# Side-chain variants of an antibody Fv against a DUF1798 domain-containing protein

The target, a DUF1798 domain-containing protein, has the sequence: MKNEALIQSSEKLMQYNNEANVKKRELTEYDFYKDMKPFVDMVDEELKKWKELAYKWIKEEKPKYIHVQQIDQVYDNLQTNVLQCFVNKGKGKRFFETHQAISYTLQNIVEQCK

The starting Fv, with heavy (HC) and light (LC) variable domains, is: VH: QVQLQESGPGLVKPSETLSLTCTVSGFNMLGYYLHWVRQAPGKGLEWLGVIRNADDAFYNTPFTSRLTISVDTSKNQFSLKLSSVTAADTAVYYCARSGTIGFDHWGQGTLVTVSS VL: EIVLTQSPDFQSVTPKEKVTITCRASQSVGNLLHWYQQKPDQSPKLLIKHANTLQSGIPSRFSGSGSGTDFTLTINSLEAEDAATYYCQQEYSSPDTFGQGTKLEIK

The predicted pose of the binder on its target:
């Protein structure tokens, strides 16, 4: 199936975005090496792969409703939220708004690749 | 070329605050974990803490009440402040980075002596 | 916290000999154990990551093995420049900890 790698990577990022949302809501104290670093590193690796695939898709197929700026926004915003879900600063509104925006863009990418 | 360089006063009086800065070049510091490690004369290596998110850092337990690590991305720097120092805080202080695995680049180290 | 105990503390060795240094963890660290070399008046240098993966630019005479609690750094055919103190480090759990060090000197 054409674009299968981008679809699978986008769905994996949607899963990570949801995992970060769950972690943000929990009142658990997190360990840097056992909890934070493994999750952050895993998401960073997938984001780099995803961004390369998404840029290639946009260049080659020129989708009508998805542009490079939205790819960059997902990249930066998910990376930030994955870090922020381990930090309890009492500032949840921006995190959850960002979580929703990431979900929206990733879902649109999956739909346009089908 | 990845480089890290520690700077700050080499002599600090007891009860005062030890303040060090690590200046980095050759990499985007936001993509890496940034660590402070110290080594007392003739002793081994002691991890102090790590930062990647500008909001907060993670600290080794004995230091949680005295240690602050912070980042200034506009200056390519991250910093250490250790309050209420004693002679036990005399050490060579290293900054280091890690990516996925291991501390792959270290600064040259700076000796800080706590003495009256 | 996880204590790393190295053996021996000190070893005087002849060039071209094989040298073995051990690191024992107080609890399992999986393969999240690294080895560093520190020469006098220098910062530590990463040699081996993930128990057995040679860092880029490190001579192939260095190798690592082990998992869980028991780890070994091996230097095949020691060279004079290998005189240094060697540390193991775990990145399995906070706080990050290092072994007490093993000093190698050349006879």
């Amino acid at each position: 199936m054409k674009n299968e790698a981008l679809i699978q990577s986008s769905e994996k990022l949607m899963q990570y975005n949801n995992e970060a949302n769950v972690k943000k809501r929990e009142l658990t104290e997190y360990d840097f090496y056992k909890d934070m670093k493994p999750f952050v590193d895993m998401v960073d690796e997938e984001l780099k792969k995803w961004k390369e695939l998404a840029y290639k898709w946009i260049k080659e197929e020129k989708p009508k409703y998805i542009h490079v700026q939205q790819i960059d926004q997902v990249y930066d915003n998910l990376q930030t939220n994955v870090l922020q879900c381990f930090v309890n600063k009492g500032k949840g509104k921006r995190f959850f708004e960002t979580h929703q925006a990431i979900s929206y863009t990733l879902q649109n990418i999956v739909e346009q690749c089908k | 070329q990845v480089q890290l360089q520690e700077s700050g006063p080499g002599l600090v009086k007891p009860s005062e605050t030890l303040s060090l800065t690590c200046t980095v070049s050759g990499f985007n510091m936001l993509g890496y974990y940034l660590h402070w490690v110290r080594q007392a004369p003739g002793k081994g290596l002691e991890w102090l803490g790590v930062i990647r998110n500008a909001d907060d850092a993670f600290y080794n337990t004995p230091f949680t009440s005295r240690l602050t690590i912070s980042v200034d991305t506009s200056k390519n720097q991250f910093s250490l402040k250790l309050s209420s120092v004693t002679a036990a805080d005399t050490a060579v202080y290293y900054c280091a980075r890690s990516g996925t695995i291991g501390f792959d680049h270290w600064g040259q180290g700076t000796l800080v002596t706590v003495s009256s | 916290e996880i204590v790393l105990t190295q053996s021996p503390d000190f070893q005087s060795v002849t060039p071209k000999e094989k040298v073995t240094i051990t690191c024992r963890a107080s609890q399992s660290v999986g393969n999240l154990l690294h080895w560093y070399q520190q020469k006098p008046d220098q910062s530590p240098k990463l040699l081996i990551k993930h128990a057995n993966t040679l860092q880029s630019g490190i001579p192939s005479r260095f190798s690592g093995s082990g998992s869980g609690t028991d780890f070994t750094l091996t230097i095949n055919s020691l060279e004079a420049e290998d005189a240094a103190t060697y540390y193991c480090q775990q990145e399995y759990s906070s706080p990050d900890t290092f072994g007490q060090g093993t000093k190698l000197e050349i006879k």

The site combines a target loop, from Tyr30 to Lys34, with helical residues including Met36, Lys37, Asp41, Asp44, Leu83 and Gln84, and the loop residue Val87. The HC contacts Phe32, Val87 and the helices, while LC CDR-L3 meets Asp31, Tyr33 and Lys34. Antibody residues are labelled HC or LC, and unlabelled numbered residues belong to the target. Numbering is sequential along each chain.

All structures and effects on binding described here are predicted by computation, and none has been measured. Each variant is compared with its parent, the best design up to that point.

## LC serine 94 to tyrosine

In CDR-L3, LC Ser94 makes a backbone hydrogen bond to target Asp31. Tyrosine here is expected to hurt greatly. No reliable complex emerges, so the cause is uncertain, but the ring may be too large to fit beside the target loop.

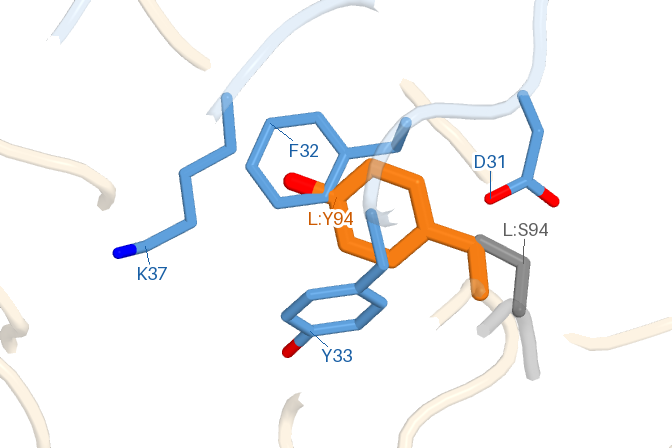
LC serine 94 (gray) to tyrosine (orange), laid onto the parent's pose, with target Asp31, Phe32, Tyr33 and Lys37 in blue. Each close-up shows one of several predicted models, with close polar atoms joined by dashes; only those that persist from model to model count as bonds in the text.

## HC glycine 99 to aspartate

HC Gly99, in CDR-H3, only grazes target Lys37 and Asp41. By the model, the aspartate variant is far less likely to bind. It cannot be placed with confidence; possibly the loop needs glycine's flexibility, or the new charge repels Asp41.

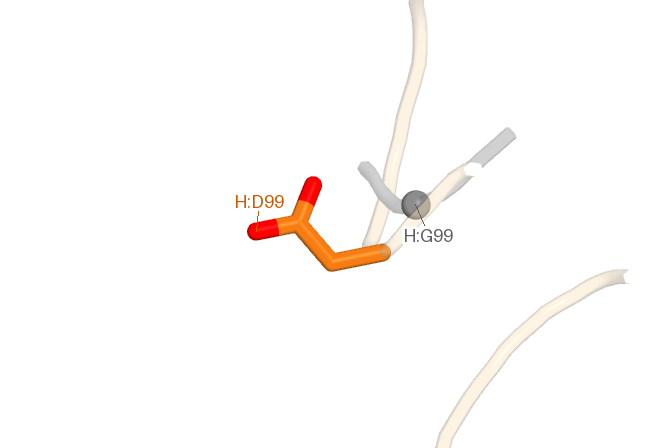
HC glycine 99 to aspartate, with no target residue near enough to draw.

## HC asparagine 53 to glycine

HC Asn53 of CDR-H2 rests against target Leu83. Removing its side chain is expected to help, and this variant becomes the parent. Glycine scarcely reaches Leu83, and LC Ser93 loses its contact with Lys34. The contacts do not explain the gain, although glycine may relax the loop or spare a polar amide an unfavorable hydrophobic neighbor.

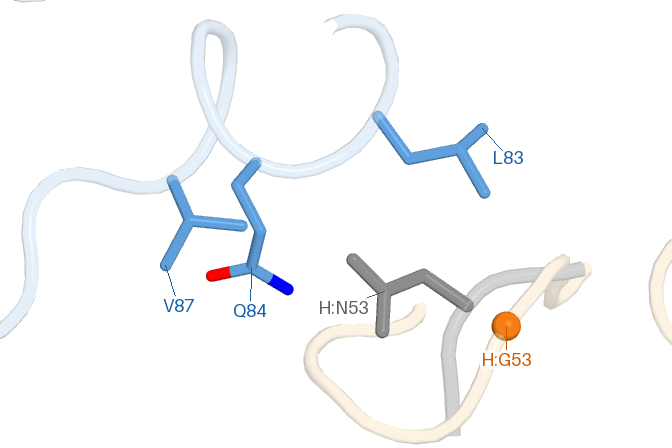
HC asparagine 53 to glycine, beside target Leu83, Gln84 and Val87.

## HC phenylalanine 58 to leucine

The ring of HC Phe58, also in CDR-H2, lies against target Phe32. With leucine, binding is much less likely in the model. Leucine touches Phe32 and target Tyr33, but LC Ser94 loses a hydrogen bond to Asp31, and packing against Asp41 and Lys34 diminishes. The aromatic ring probably seats the target loop in a way a branched side chain cannot.

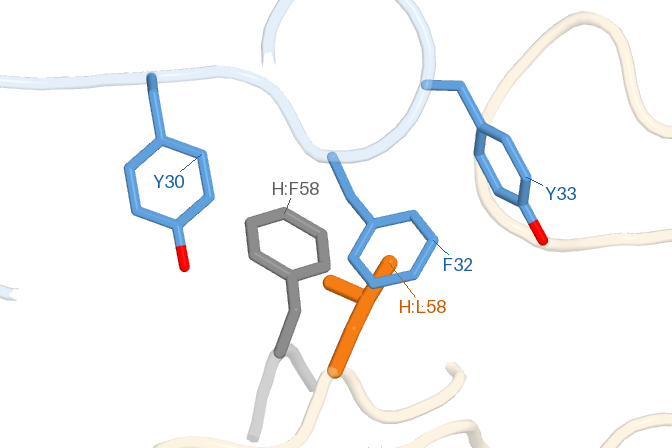
HC phenylalanine 58 to leucine, with target Tyr30, Phe32 and Tyr33.

## LC serine 94 to aspartate

In this parent, LC Ser94 makes both backbone and side-chain hydrogen bonds to target Asp31. The change to aspartate is expected to hurt severely. The model finds no dependable pose, plausibly because a hydrogen-bond donor gives way to a carboxylate facing another carboxylate.

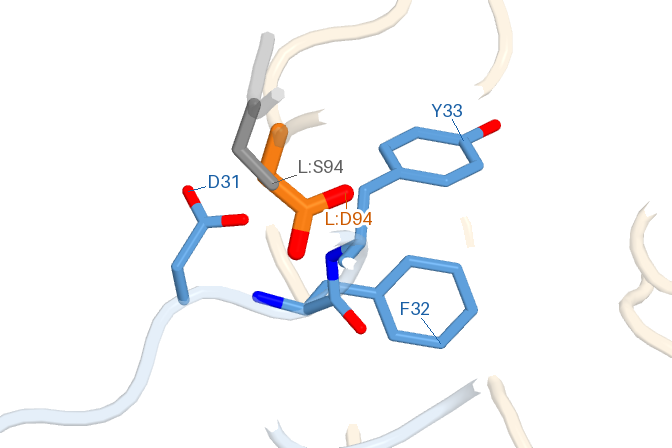
LC serine 94 to aspartate, laid onto the parent's pose, with target Asp31, Phe32 and Tyr33.

## HC aspartate 55 to leucine

HC Asp55 in CDR-H2 hydrogen-bonds to target Gln84. Leucine leaves predicted binding about the same, and the parent stands. The pose shifts, and leucine settles against Met36 and Phe86, while a backbone hydrogen bond from HC Gly99 to Lys37 and some LC packing disappear. The gains and losses appear to cancel.

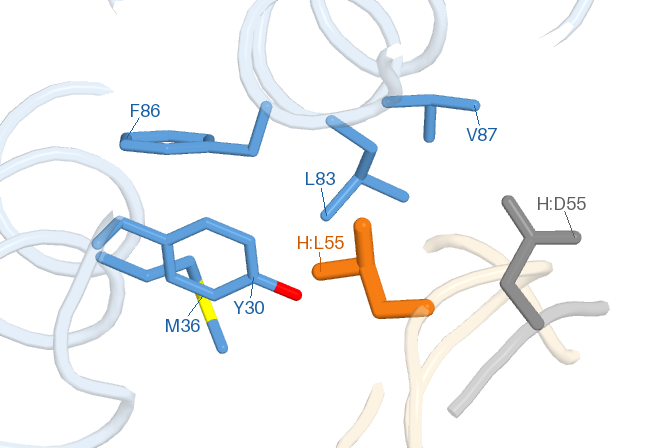
HC aspartate 55 to leucine, with the parent laid onto the new pose, near target Met36, Leu83, Phe86 and Val87.

## HC arginine 52 to lysine

HC Arg52 of CDR-H2 forms a salt bridge with target Asp44 and leans on Leu83. The lysine variant is less likely to bind, by the model. Both contacts survive, but HC Gly99 loses its backbone bond to Lys37. Charge alone thus seems insufficient, and arginine's reach and flat guanidinium group may also matter.

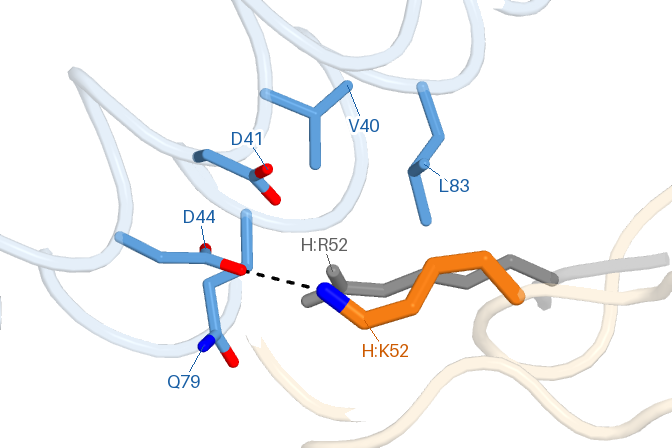
HC arginine 52 to lysine, with target Val40, Asp41, Asp44 and Leu83.

## LC aspartate 96 to glycine

LC Asp96, in CDR-L3, touches target Tyr33 and hydrogen-bonds to it. Glycine is expected to help, and the change is carried forward. Little direct contact remains, but HC Tyr33 now meets Val40 and LC Ser93 regains Lys34. Burying the carboxylate may have cost more than its hydrogen bond repaid.

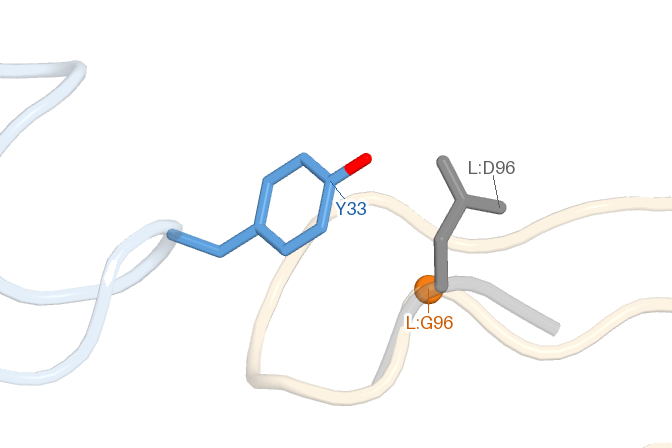
LC aspartate 96 to glycine, next to target Tyr33.

## HC alanine 54 to leucine

HC Ala54 in CDR-H2 makes marginal contact with target Gln84. Leucine is expected neither to help nor to hurt, and is not retained. It finds no lasting contact, which suggests that the added bulk points into solvent.

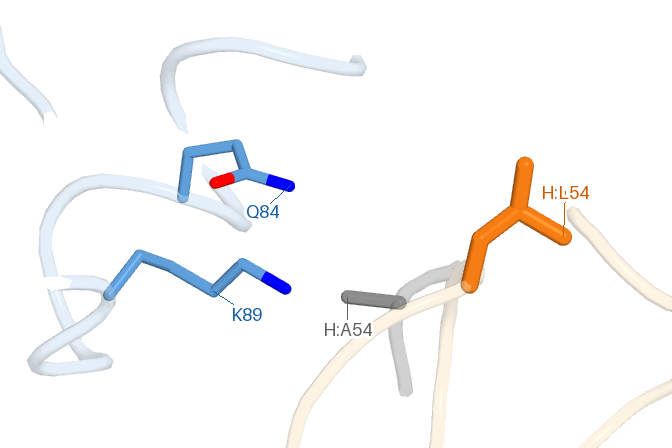
HC alanine 54 to leucine, with target Gln84 and Lys89.

## HC histidine 35 to valine

HC His35 of CDR-H1 brushes target Phe32 and Tyr33. The model makes the valine variant about as likely to bind, so histidine stays. Valine has no consistent contact; HC Trp47 gains a hydrogen bond to target Tyr33, and HC Tyr33 leaves Val40. The histidine apparently contributes little.

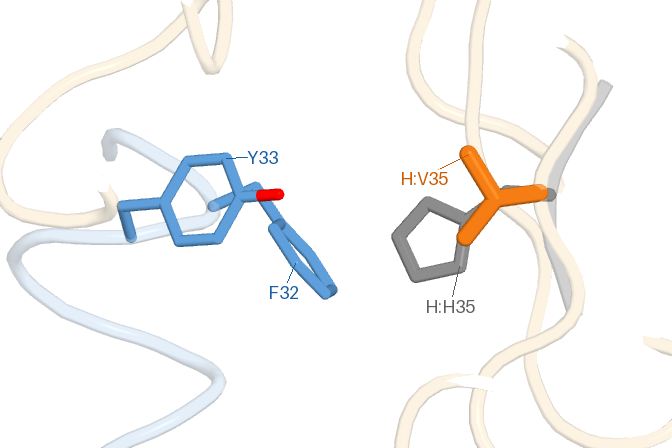
HC histidine 35 to valine, with target Phe32 and Tyr33.

## LC tyrosine 92 to asparagine

LC Tyr92 in CDR-L3 sits against target Lys34. Asparagine makes little difference to predicted binding and is not adopted. It only skims target Tyr33 and Lys34, while HC His35 meets Phe32 and the intermittent bond from HC Asp55 to Gln84 returns. These contacts may offset the lost ring.

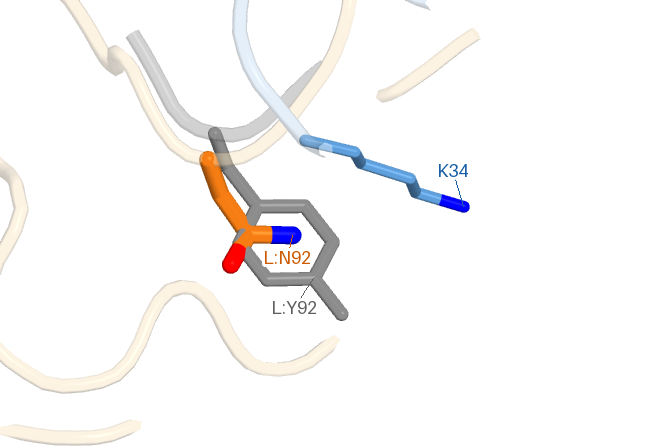
LC tyrosine 92 to asparagine, beside target Lys34.

## HC arginine 52 to phenylalanine

An aromatic ring here replaces HC Arg52, the partner of target Asp44 and Leu83. Binding becomes far less likely, by the model. No trustworthy pose results, consistent with a need for the salt bridge, which phenylalanine cannot form.

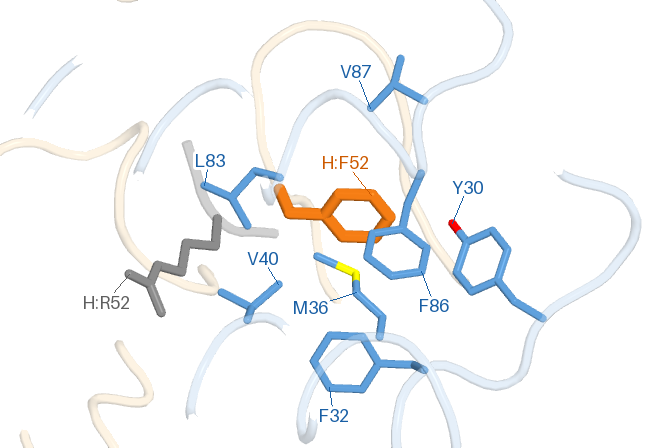
HC arginine 52 to phenylalanine, with target Phe32, Met36, Val40, Leu83 and Phe86.

## HC arginine 52 to leucine

This variant puts an aliphatic side chain where HC Arg52 meets target Asp44 and Leu83. The change is expected to hurt badly. The complex is again poorly defined, suggesting that hydrophobic bulk of either shape cannot replace the charge pair.

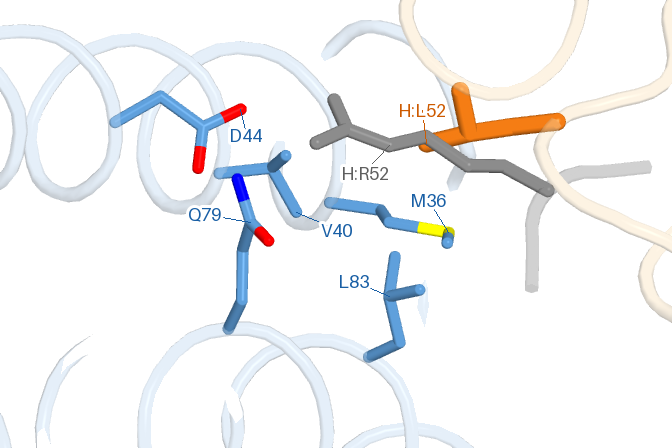
HC arginine 52 to leucine, with target Met36, Val40, Asp44 and Leu83.

## LC serine 94 to valine

LC Ser94, with its two hydrogen bonds to target Asp31, becomes valine. The model finds this variant much less likely to bind. Valine lies against target Phe32 and Tyr33 but makes neither bond, and LC Ser93 loses Lys34. The new packing seems a poor exchange, even with an added hydrogen bond from LC Glu91 to target Tyr33.

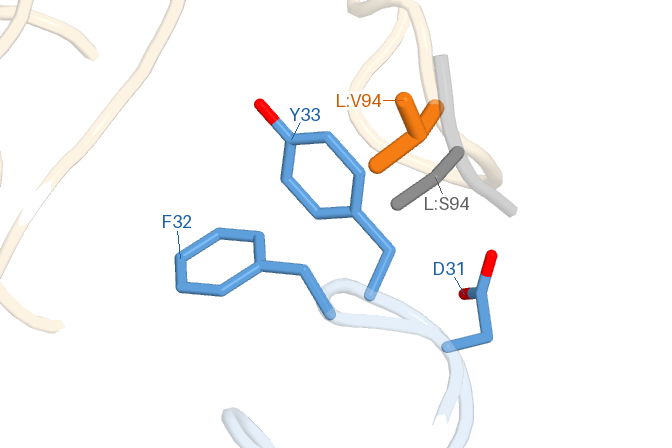
LC serine 94 to valine, with target Asp31, Phe32 and Tyr33.

## HC aspartate 56 to valine

HC Asp56 of CDR-H2 contacts target Val87 and Lys89. Valine is expected to help, and its variant becomes the parent. It nestles among Met36, Leu83 and Val87, while HC Arg52 reaches Met36, HC His35 meets Phe32 and HC Asp55 bonds to Gln84, although HC Tyr33 loses Val40. A nonpolar side chain probably suits this hydrophobic patch better than a carboxylate does.

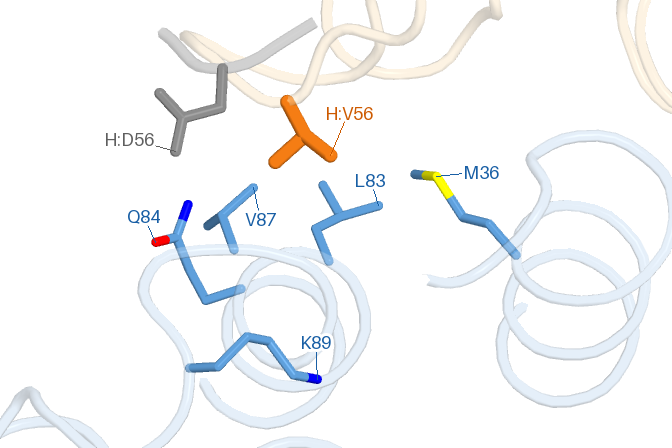
HC aspartate 56 to valine, with target Met36, Leu83, Gln84, Val87 and Lys89.

## LC serine 94 to valine, repeated

In the new parent, LC Ser94 still bonds twice to target Asp31. Valine is expected to hurt, though by a smaller margin than before. This time it keeps the backbone bond and touches target Asp31, Phe32 and Tyr33. The surviving bond may soften the loss, but serine's hydroxyl still appears to matter.

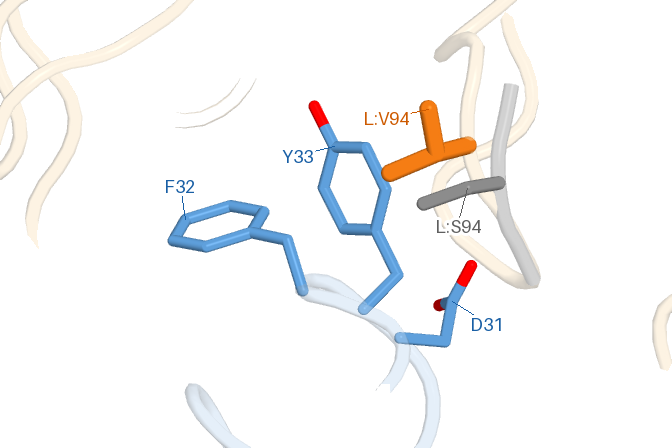
LC serine 94 to valine, beside target Asp31, Phe32 and Tyr33.

## LC glycine 30 to aspartate

LC Gly30, in CDR-L1, has no persistent contact with the target. Aspartate is expected to be neutral, and the parent is kept. It makes no stable contact either, so the position probably lies outside the interface.

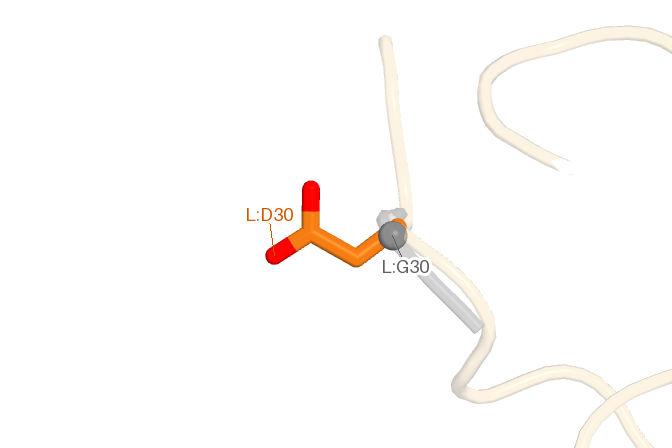
LC glycine 30 to aspartate, with no target residue near enough to draw.

## The resulting design and the target's preferences

The best design of the series is: VH: QVQLQESGPGLVKPSETLSLTCTVSGFNMLGYYLHWVRQAPGKGLEWLGVIRGADVAFYNTPFTSRLTISVDTSKNQFSLKLSSVTAADTAVYYCARSGTIGFDHWGQGTLVTVSS VL: EIVLTQSPDFQSVTPKEKVTITCRASQSVGNLLHWYQQKPDQSPKLLIKHANTLQSGIPSRFSGSGSGTDFTLTINSLEAEDAATYYCQQEYSSPGTFGQGTKLEIK

It combines HC asparagine 53 to glycine, HC aspartate 56 to valine and LC aspartate 96 to glycine. By the model, it is far more likely to bind than the starting Fv, and its interface is predicted with confidence.

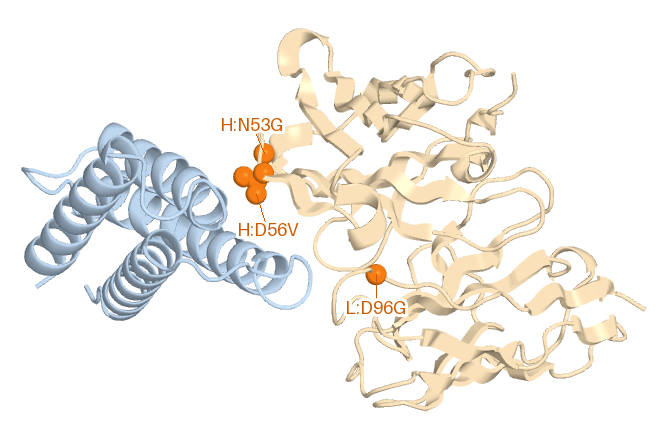
The final complex, with the target pale blue, the Fv pale orange and the side chains that differ from the start as orange spheres.

The predictions favor an interface carried by arginine at HC 52, paired with target Asp44; an aromatic ring at HC 58, against Phe32 and Met36; and a small hydroxyl side chain at LC 94, bonded to Asp31. Valine at HC 56 adds nonpolar cover for Met36, Leu83 and Val87. HC Tyr33 and HC Thr100 hydrogen-bond to Asp41 and Lys37, respectively, although no variant tests them.

Glycine is preferred to the one alternative examined at each of HC 53, HC 99 and LC 96, whereas HC 35, 54 and 55 and LC 30 and 92 tolerate the changes made. The predictions argue against aspartate at HC 56, HC 99, LC 94 or LC 96, against added bulk at LC 94, and against trading the HC 52 salt bridge for hydrophobic surface.